Tuning a minibinder against an archaeal DUF59 domain-containing protein

The surface this binder covers on the DUF59 domain-containing protein is a mix of helices and flanking loops, with prolines, leucines and aromatic rings alongside charged side chains. The 73-residue minibinder meets it with a beta sheet and a helix.

Target sequence: MSARQRALQQRLAKRLRAWQDPHGGAPFVERVEQIDLGEEGQCRLTVRPSRPHCPCCLYDLEALRDALLSIRGVQSVELRVTGVPEPALWERALNPTA

Starting binder: SNEWLLTFRNKKTGTVLTARFRGNRAEVVKRDPSGRVTIFTGTMKESPEAAARELKRLVEKKGKSENIRLERL

Predicted starting complex, target first:
Amino acid sequence: MSARQRALQQRLAKRLRAWQDPHGGAPFVERVEQIDLGEEGQCRLTVRPSRPHCPCCLYDLEALRDALLSIRGVQSVELRVTGVPEPALWERALNPTA
Amino acid sequence: SNEWLLTFRNKKTGTVLTARFRGNRAEVVKRDPSGRVTIFTGTMKESPEAAARELKRLVEKKGKSENIRLERL
Repeated sequence: MSARQRALQQRLAKRLRAWQDPHGGAPFVERVEQIDLGEEGQCRLTVRPSRPHCPCCLYDLEALRDALLSIRGVQSVELRVTGVPEPALWERALNPTA
Repeated sequence: SNEWLLTFRNKKTGTVLTARFRGNRAEVVKRDPSGRVTIFTGTMKESPEAAARELKRLVEKKGKSENIRLERL
């Protein structure tokens, strides 16, 4: 991992630690399972929603994606979703098509 | 166990979200100004009214939306 990617990862982690879960309980950052960074600032974030069927979680994750896109050095954000019956349904709703 | 509708628009993008809650189901339709439509469906534990009000509260808290309207159908 380059120094540039390391600095970007630290900025992402800071934002994620500050992100407030919409339903309370454990901090949102504990449900971030993986962060993958490309050389040009492509970010893939793997997350587990606190409620597997909730429109509030969907809306919150959409807002999170927009917030991550605002971070210096981020070129794109793809959200991957785990811990739900139909991850593809969430990912289609959260990520733009090409 | 009534049917509830929550509609709001993103201030920056103009994307309109319409969330419909009936029985134990929720349907969210996102409609972009470009005409792109995306649909999300889910199963809820809350009543339709409680689920709609919970989402409305979150939308208001984030402050990025306008034209927020909650209706019972």

Every structure here, and every gain, loss or tie, is a computed estimate rather than a measurement. Each variant is built on the current lead, initially the starting binder, and compared with it. Replacements are always in the binder.

F40N replaces a phenylalanine on strand 4 that rests against target P55, L58, L89 and W90. Checked in silico, it looks like a major downgrade. The asparagine only grazes L89 and W90, and a small polar amide is probably a poor cover for so hydrophobic a patch. F40 stays.

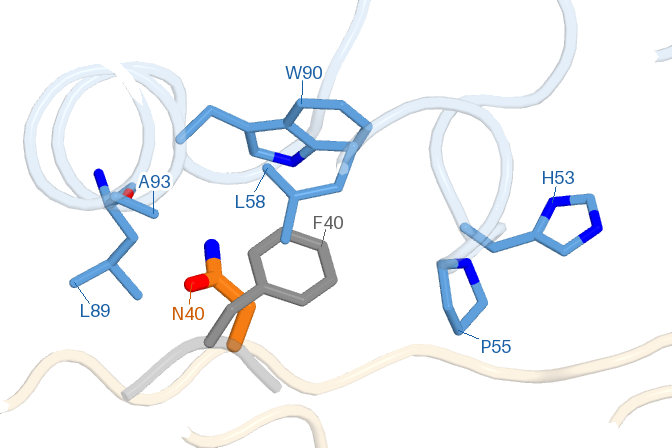
F40N beside target P55, L58, L89 and W90, with the old side chain gray, the new one orange and target residues blue. Here and below, any dashes link polar atoms that lie close in one sampled model; the discussion ignores those that don't recur across predictions.

F21W+K30L alters strands 2 and 3. Binder F21 brushes target P55, while K30 forms a salt bridge with target E62 and a hydrogen bond to the backbone of A93. The computed result is much weaker binding, so the pair is dropped. No reliable bound arrangement emerges. Leucine cannot make the lysine's polar bonds and tryptophan may be too bulky, but this variant cannot separate those effects.

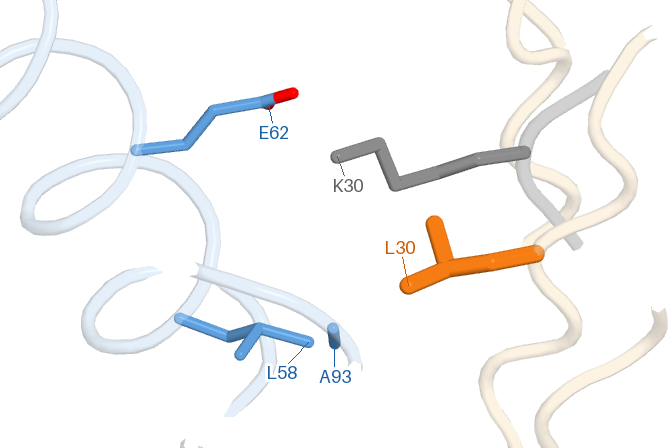
K30L with target L58, E62 and A93.

K64L changes a loop lysine that has no lasting contact with the target. Following this replacement, the binder is predicted to bind more tightly. The leucine settles against target A63, whose methyl group plausibly suits a nonpolar neighbour better than a flexible charged one. This becomes the current lead.

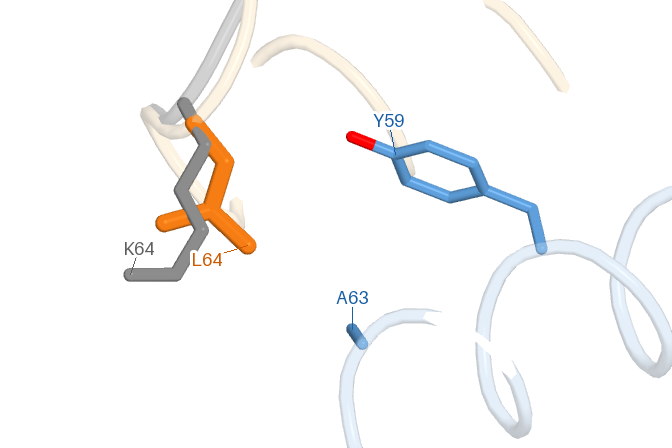
K64L with target Y59 and A63.

F21Y adds a hydroxyl to the strand 2 ring that skims target P55. Taken alone, it is expected to bind far less tightly than the current lead, and F21 stays. The model finds no dependable placement, so contacts cannot explain the loss. One guess is that this position has little room for a larger or more polar ring.

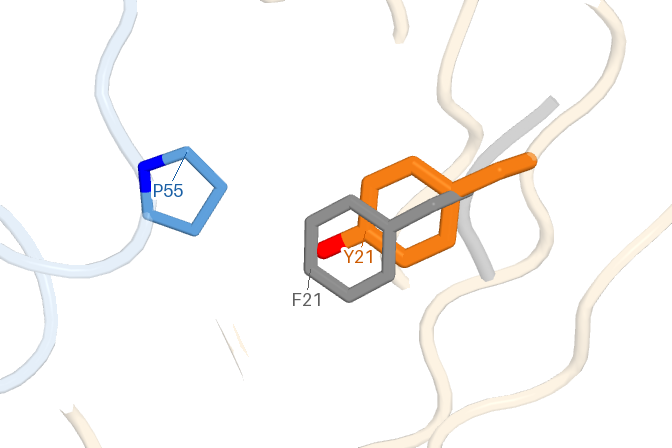
F21Y laid onto the earlier design's pose, next to target P55.

E54Y replaces a helix glutamate that pairs with target R51 and lies against C56. In silico it looks like a downgrade and is set aside. The tyrosine hydrogen-bonds to the backbone of target P22 and touches H23 and C56, but the salt bridge is gone and binder L55 leaves target P55. The new contacts apparently fail to repay those losses.

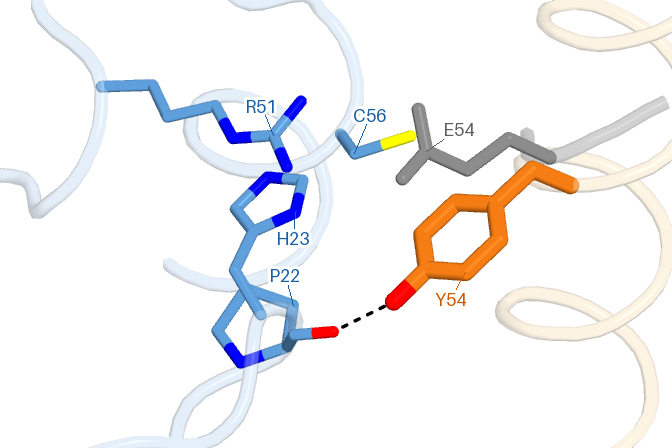
E54Y among target P22, H23, R51 and C56.

G42Q+L58I changes a strand 4 glycine that just reaches target H53 and a helix leucine seated on target P22, C56 and Y59. Binding is computed to be much weaker, and neither replacement is kept. Q42 meets target H53 and C54 and bonds to the P52 backbone, while I58 loses Y59. Isoleucine, branched close to the backbone, may fit this seat poorly, though the glutamine could share the blame.

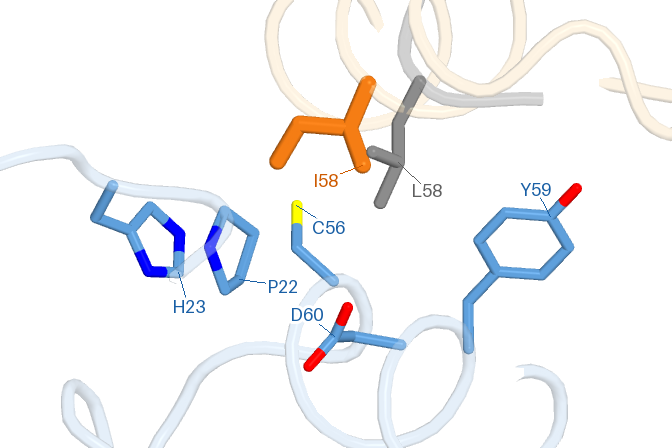
L58I with target P22, C56 and Y59.

F40H+G42Q combines the same replacement beside target H53 with a change to F40, which in the current lead contacts target H53, C54, L58, L89 and W90. This binder is predicted to hold on about as tightly, so the lead is unchanged. H40 retains target L58, L89 and W90 and adds A93, while Q42 bonds to the C54 backbone and touches P55. A ring at position 40 may preserve coverage that asparagine cannot, although the two replacements could also offset each other.

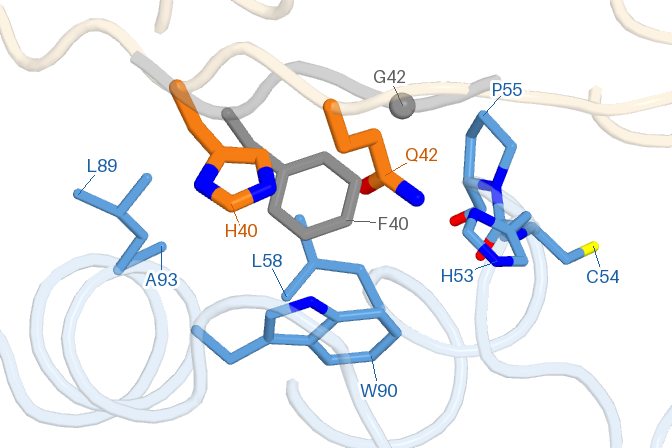
F40H+G42Q with target H53, C54, P55, L58, L89 and W90.

L17M+D32F changes a strand 2 leucine in glancing contact with target E62 and a strand 3 aspartate with no regular target partner. By prediction, the pair binds more tightly, and it becomes the current lead. M17 only brushes target Y59 and E62, and F32 lies on target P96. Binder N10 gains hydrogen bonds to target E62 and D66, while binder E54 loses its bridge to R51. The benefit could come from either replacement, directly or through these shifts.

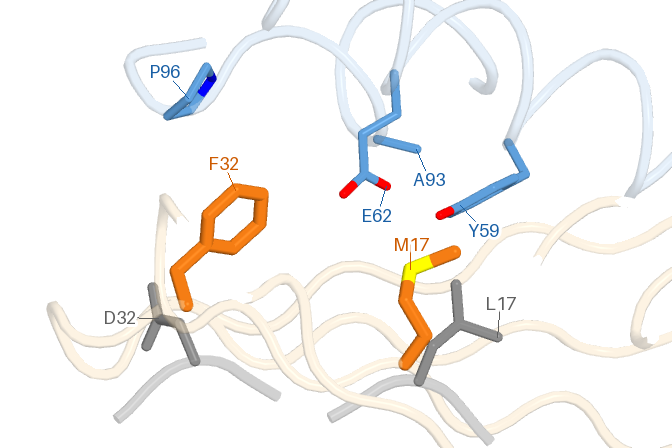
L17M+D32F with target Y59, E62, A93 and P96.

K30A shortens the lysine that bridges to target E62 and both leans on A93 and bonds to its backbone. The calculation shows a severe downgrade, so K30 stays. Alanine makes no stable contact, and binder N10 also loses its bond to E62. This site seems to need a long side chain with a positive tip.

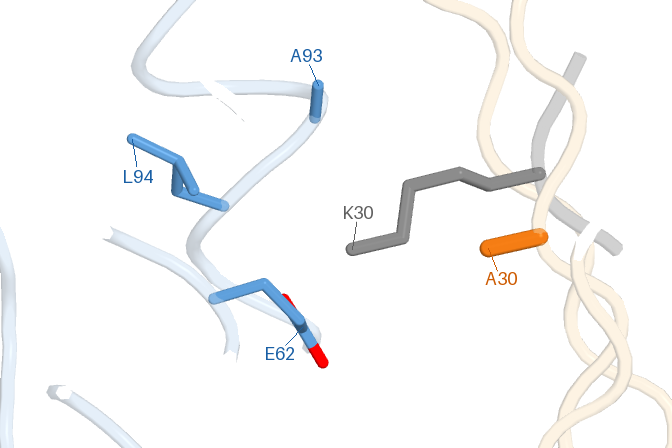
K30A with target E62, A93 and L94.

K62M replaces a helix lysine that runs along target Y59 and A63 and forms a salt bridge with D60. Computed binding is weaker, and the lead stands. Methionine keeps Y59 and A63 and adds target W19, but it has no charge to offer D60, which is the likely cost.

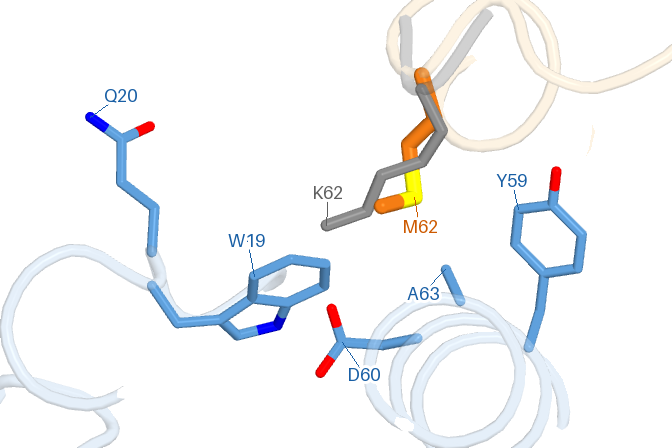
K62M with target W19, Y59, D60 and A63.

K62Y puts an aromatic ring in place of that same lysine, the partner of target Y59, D60 and A63. The binder is expected to bind less tightly, so K62 remains. Tyrosine contacts W19, Y59 and A63 and even hydrogen-bonds to D60, suggesting that a neutral donor is no substitute for the charge pair.

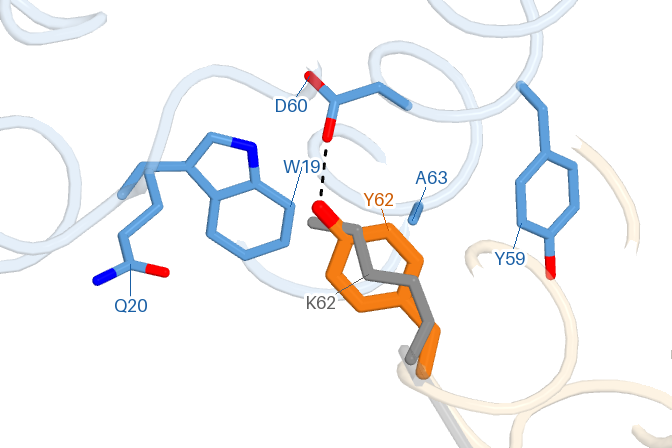
K62Y with target W19, Y59, D60 and A63.

L58W enlarges the binder leucine lying on target P22, C56 and Y59. On its own, it is modelled as binding far less tightly and is discarded. Tryptophan keeps P22 and C56 and reaches target D21 and D60, but loses Y59, as isoleucine does. Leucine's shape probably matters more here than hydrophobic bulk.

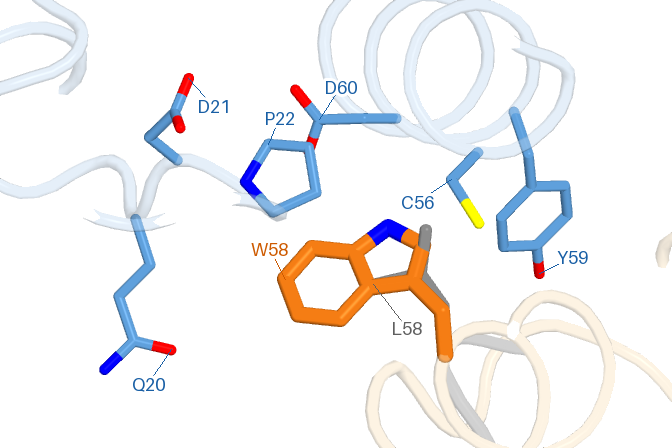
L58W with target D21, P22, C56, Y59 and D60.

F32A removes the ring resting on target P96. Checked in silico, it looks like a wash, and the lead keeps F32. Alanine has no consistent contact and binder N10 loses its hydrogen bonds, while binder E54 regains target R51. The ring therefore seems dispensable, and the earlier gain may owe more to M17 or to removing the aspartate.

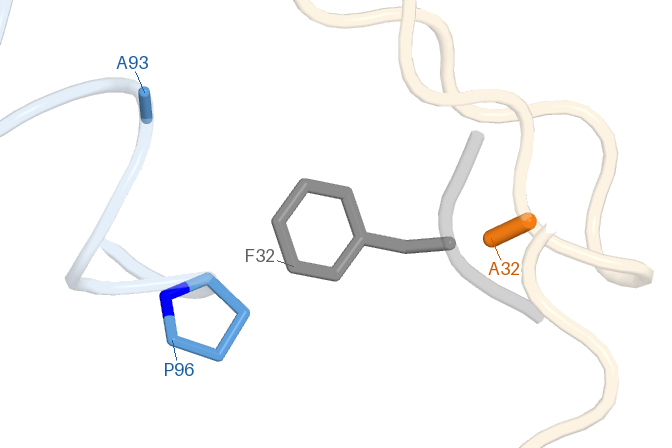
F32A with target A93 and P96.

G42A adds a methyl group to the glycine at the edge of target H53. Computed binding is tighter, making this the current lead. A42 sits against H53, binder T43 gains packing and a backbone hydrogen bond there, and binder F40 trades H53 for P55. The methyl may fill a small gap, and alanine may also steady the strand, being less flexible than glycine.

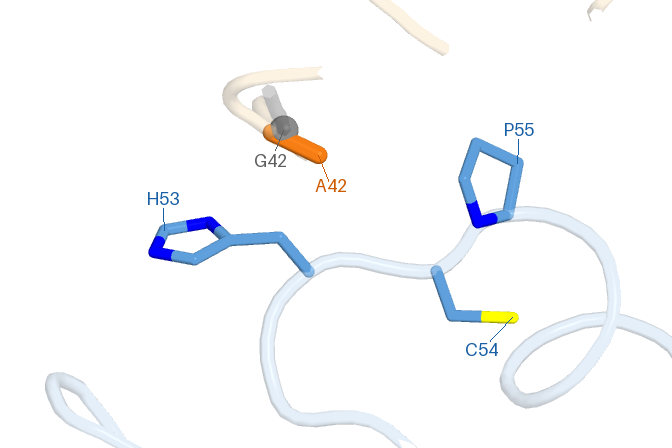
G42A with target H53, C54 and P55.

S65A removes a loop hydroxyl that hydrogen-bonds to target Y59. Following it, predicted binding is about the same, and S65 is retained. Alanine only grazes Y59. The bond seems to be worth little, perhaps because water can serve as well.

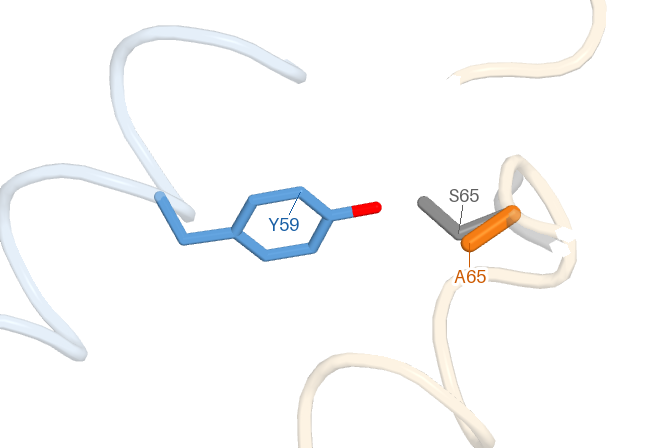
S65A with target Y59.

N10K+K62W changes the strand 1 asparagine bonded to target E62 and D66, along with the lysine on target Y59, D60 and A63. Taken together, they are expected to weaken binding greatly, and the lead stands. K10 forms salt bridges with E62 and D66, while W62 touches target W19, Y59 and A63 but gives up D60. That loss fits the other results at position 62, though the separate effect of N10K is unknown.

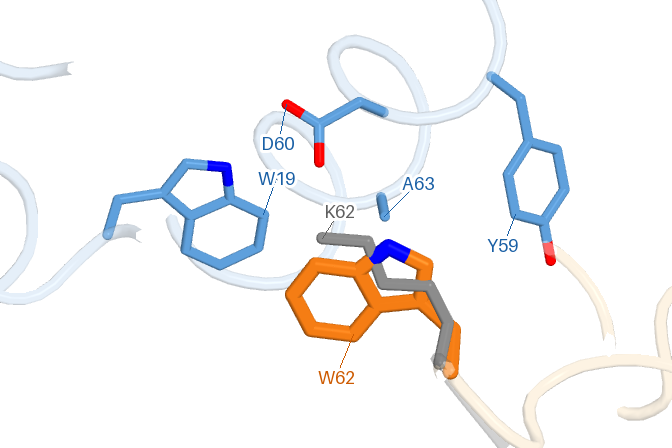
K62W with target W19, Y59, D60 and A63.

The best design overall carries L17M+D32F+G42A+K64L. It is predicted to bind far better than the starting binder, with a confidently modelled interface.

Final binder: SNEWLLTFRNKKTGTVMTARFRGNRAEVVKRFPSGRVTIFTATMKESPEAAARELKRLVEKKGLSENIRLERL

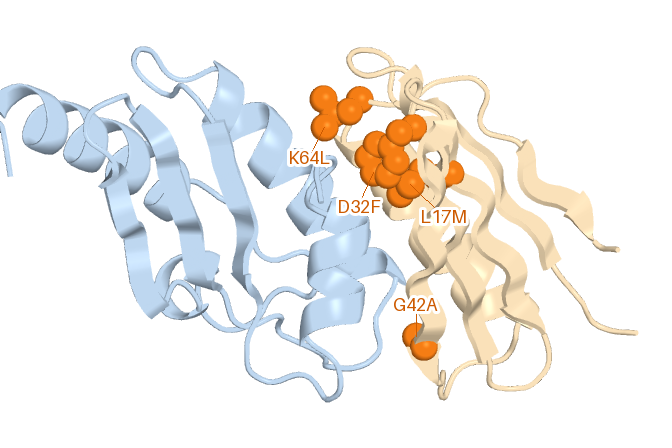
The whole final complex, with the target pale blue, the binder pale orange and side chains that differ from the start as orange spheres.

For this target, the predictions favor well-fitted hydrophobic side chains supported by specific charges. The binder does best with a ring at position 40 over target L58, L89 and W90, and with leucine at its own position 58 against target P22, C56 and Y59. Lysines at 30 and 62 pair with target E62 and D60 respectively, and glutamate is preferred to tyrosine at 54, near target R51. Modest nonpolar additions also help: alanine at 42 beside target H53 and leucine at 64 beside target A63. M17 and F32 are favored as a pair, although positions 32 and 65 each tolerate alanine.

The predictions argue against a small polar residue at 40, a larger ring at 21, tryptophan at 58, and giving up the charge at 30 or 62, even where the replacement reaches more of the target.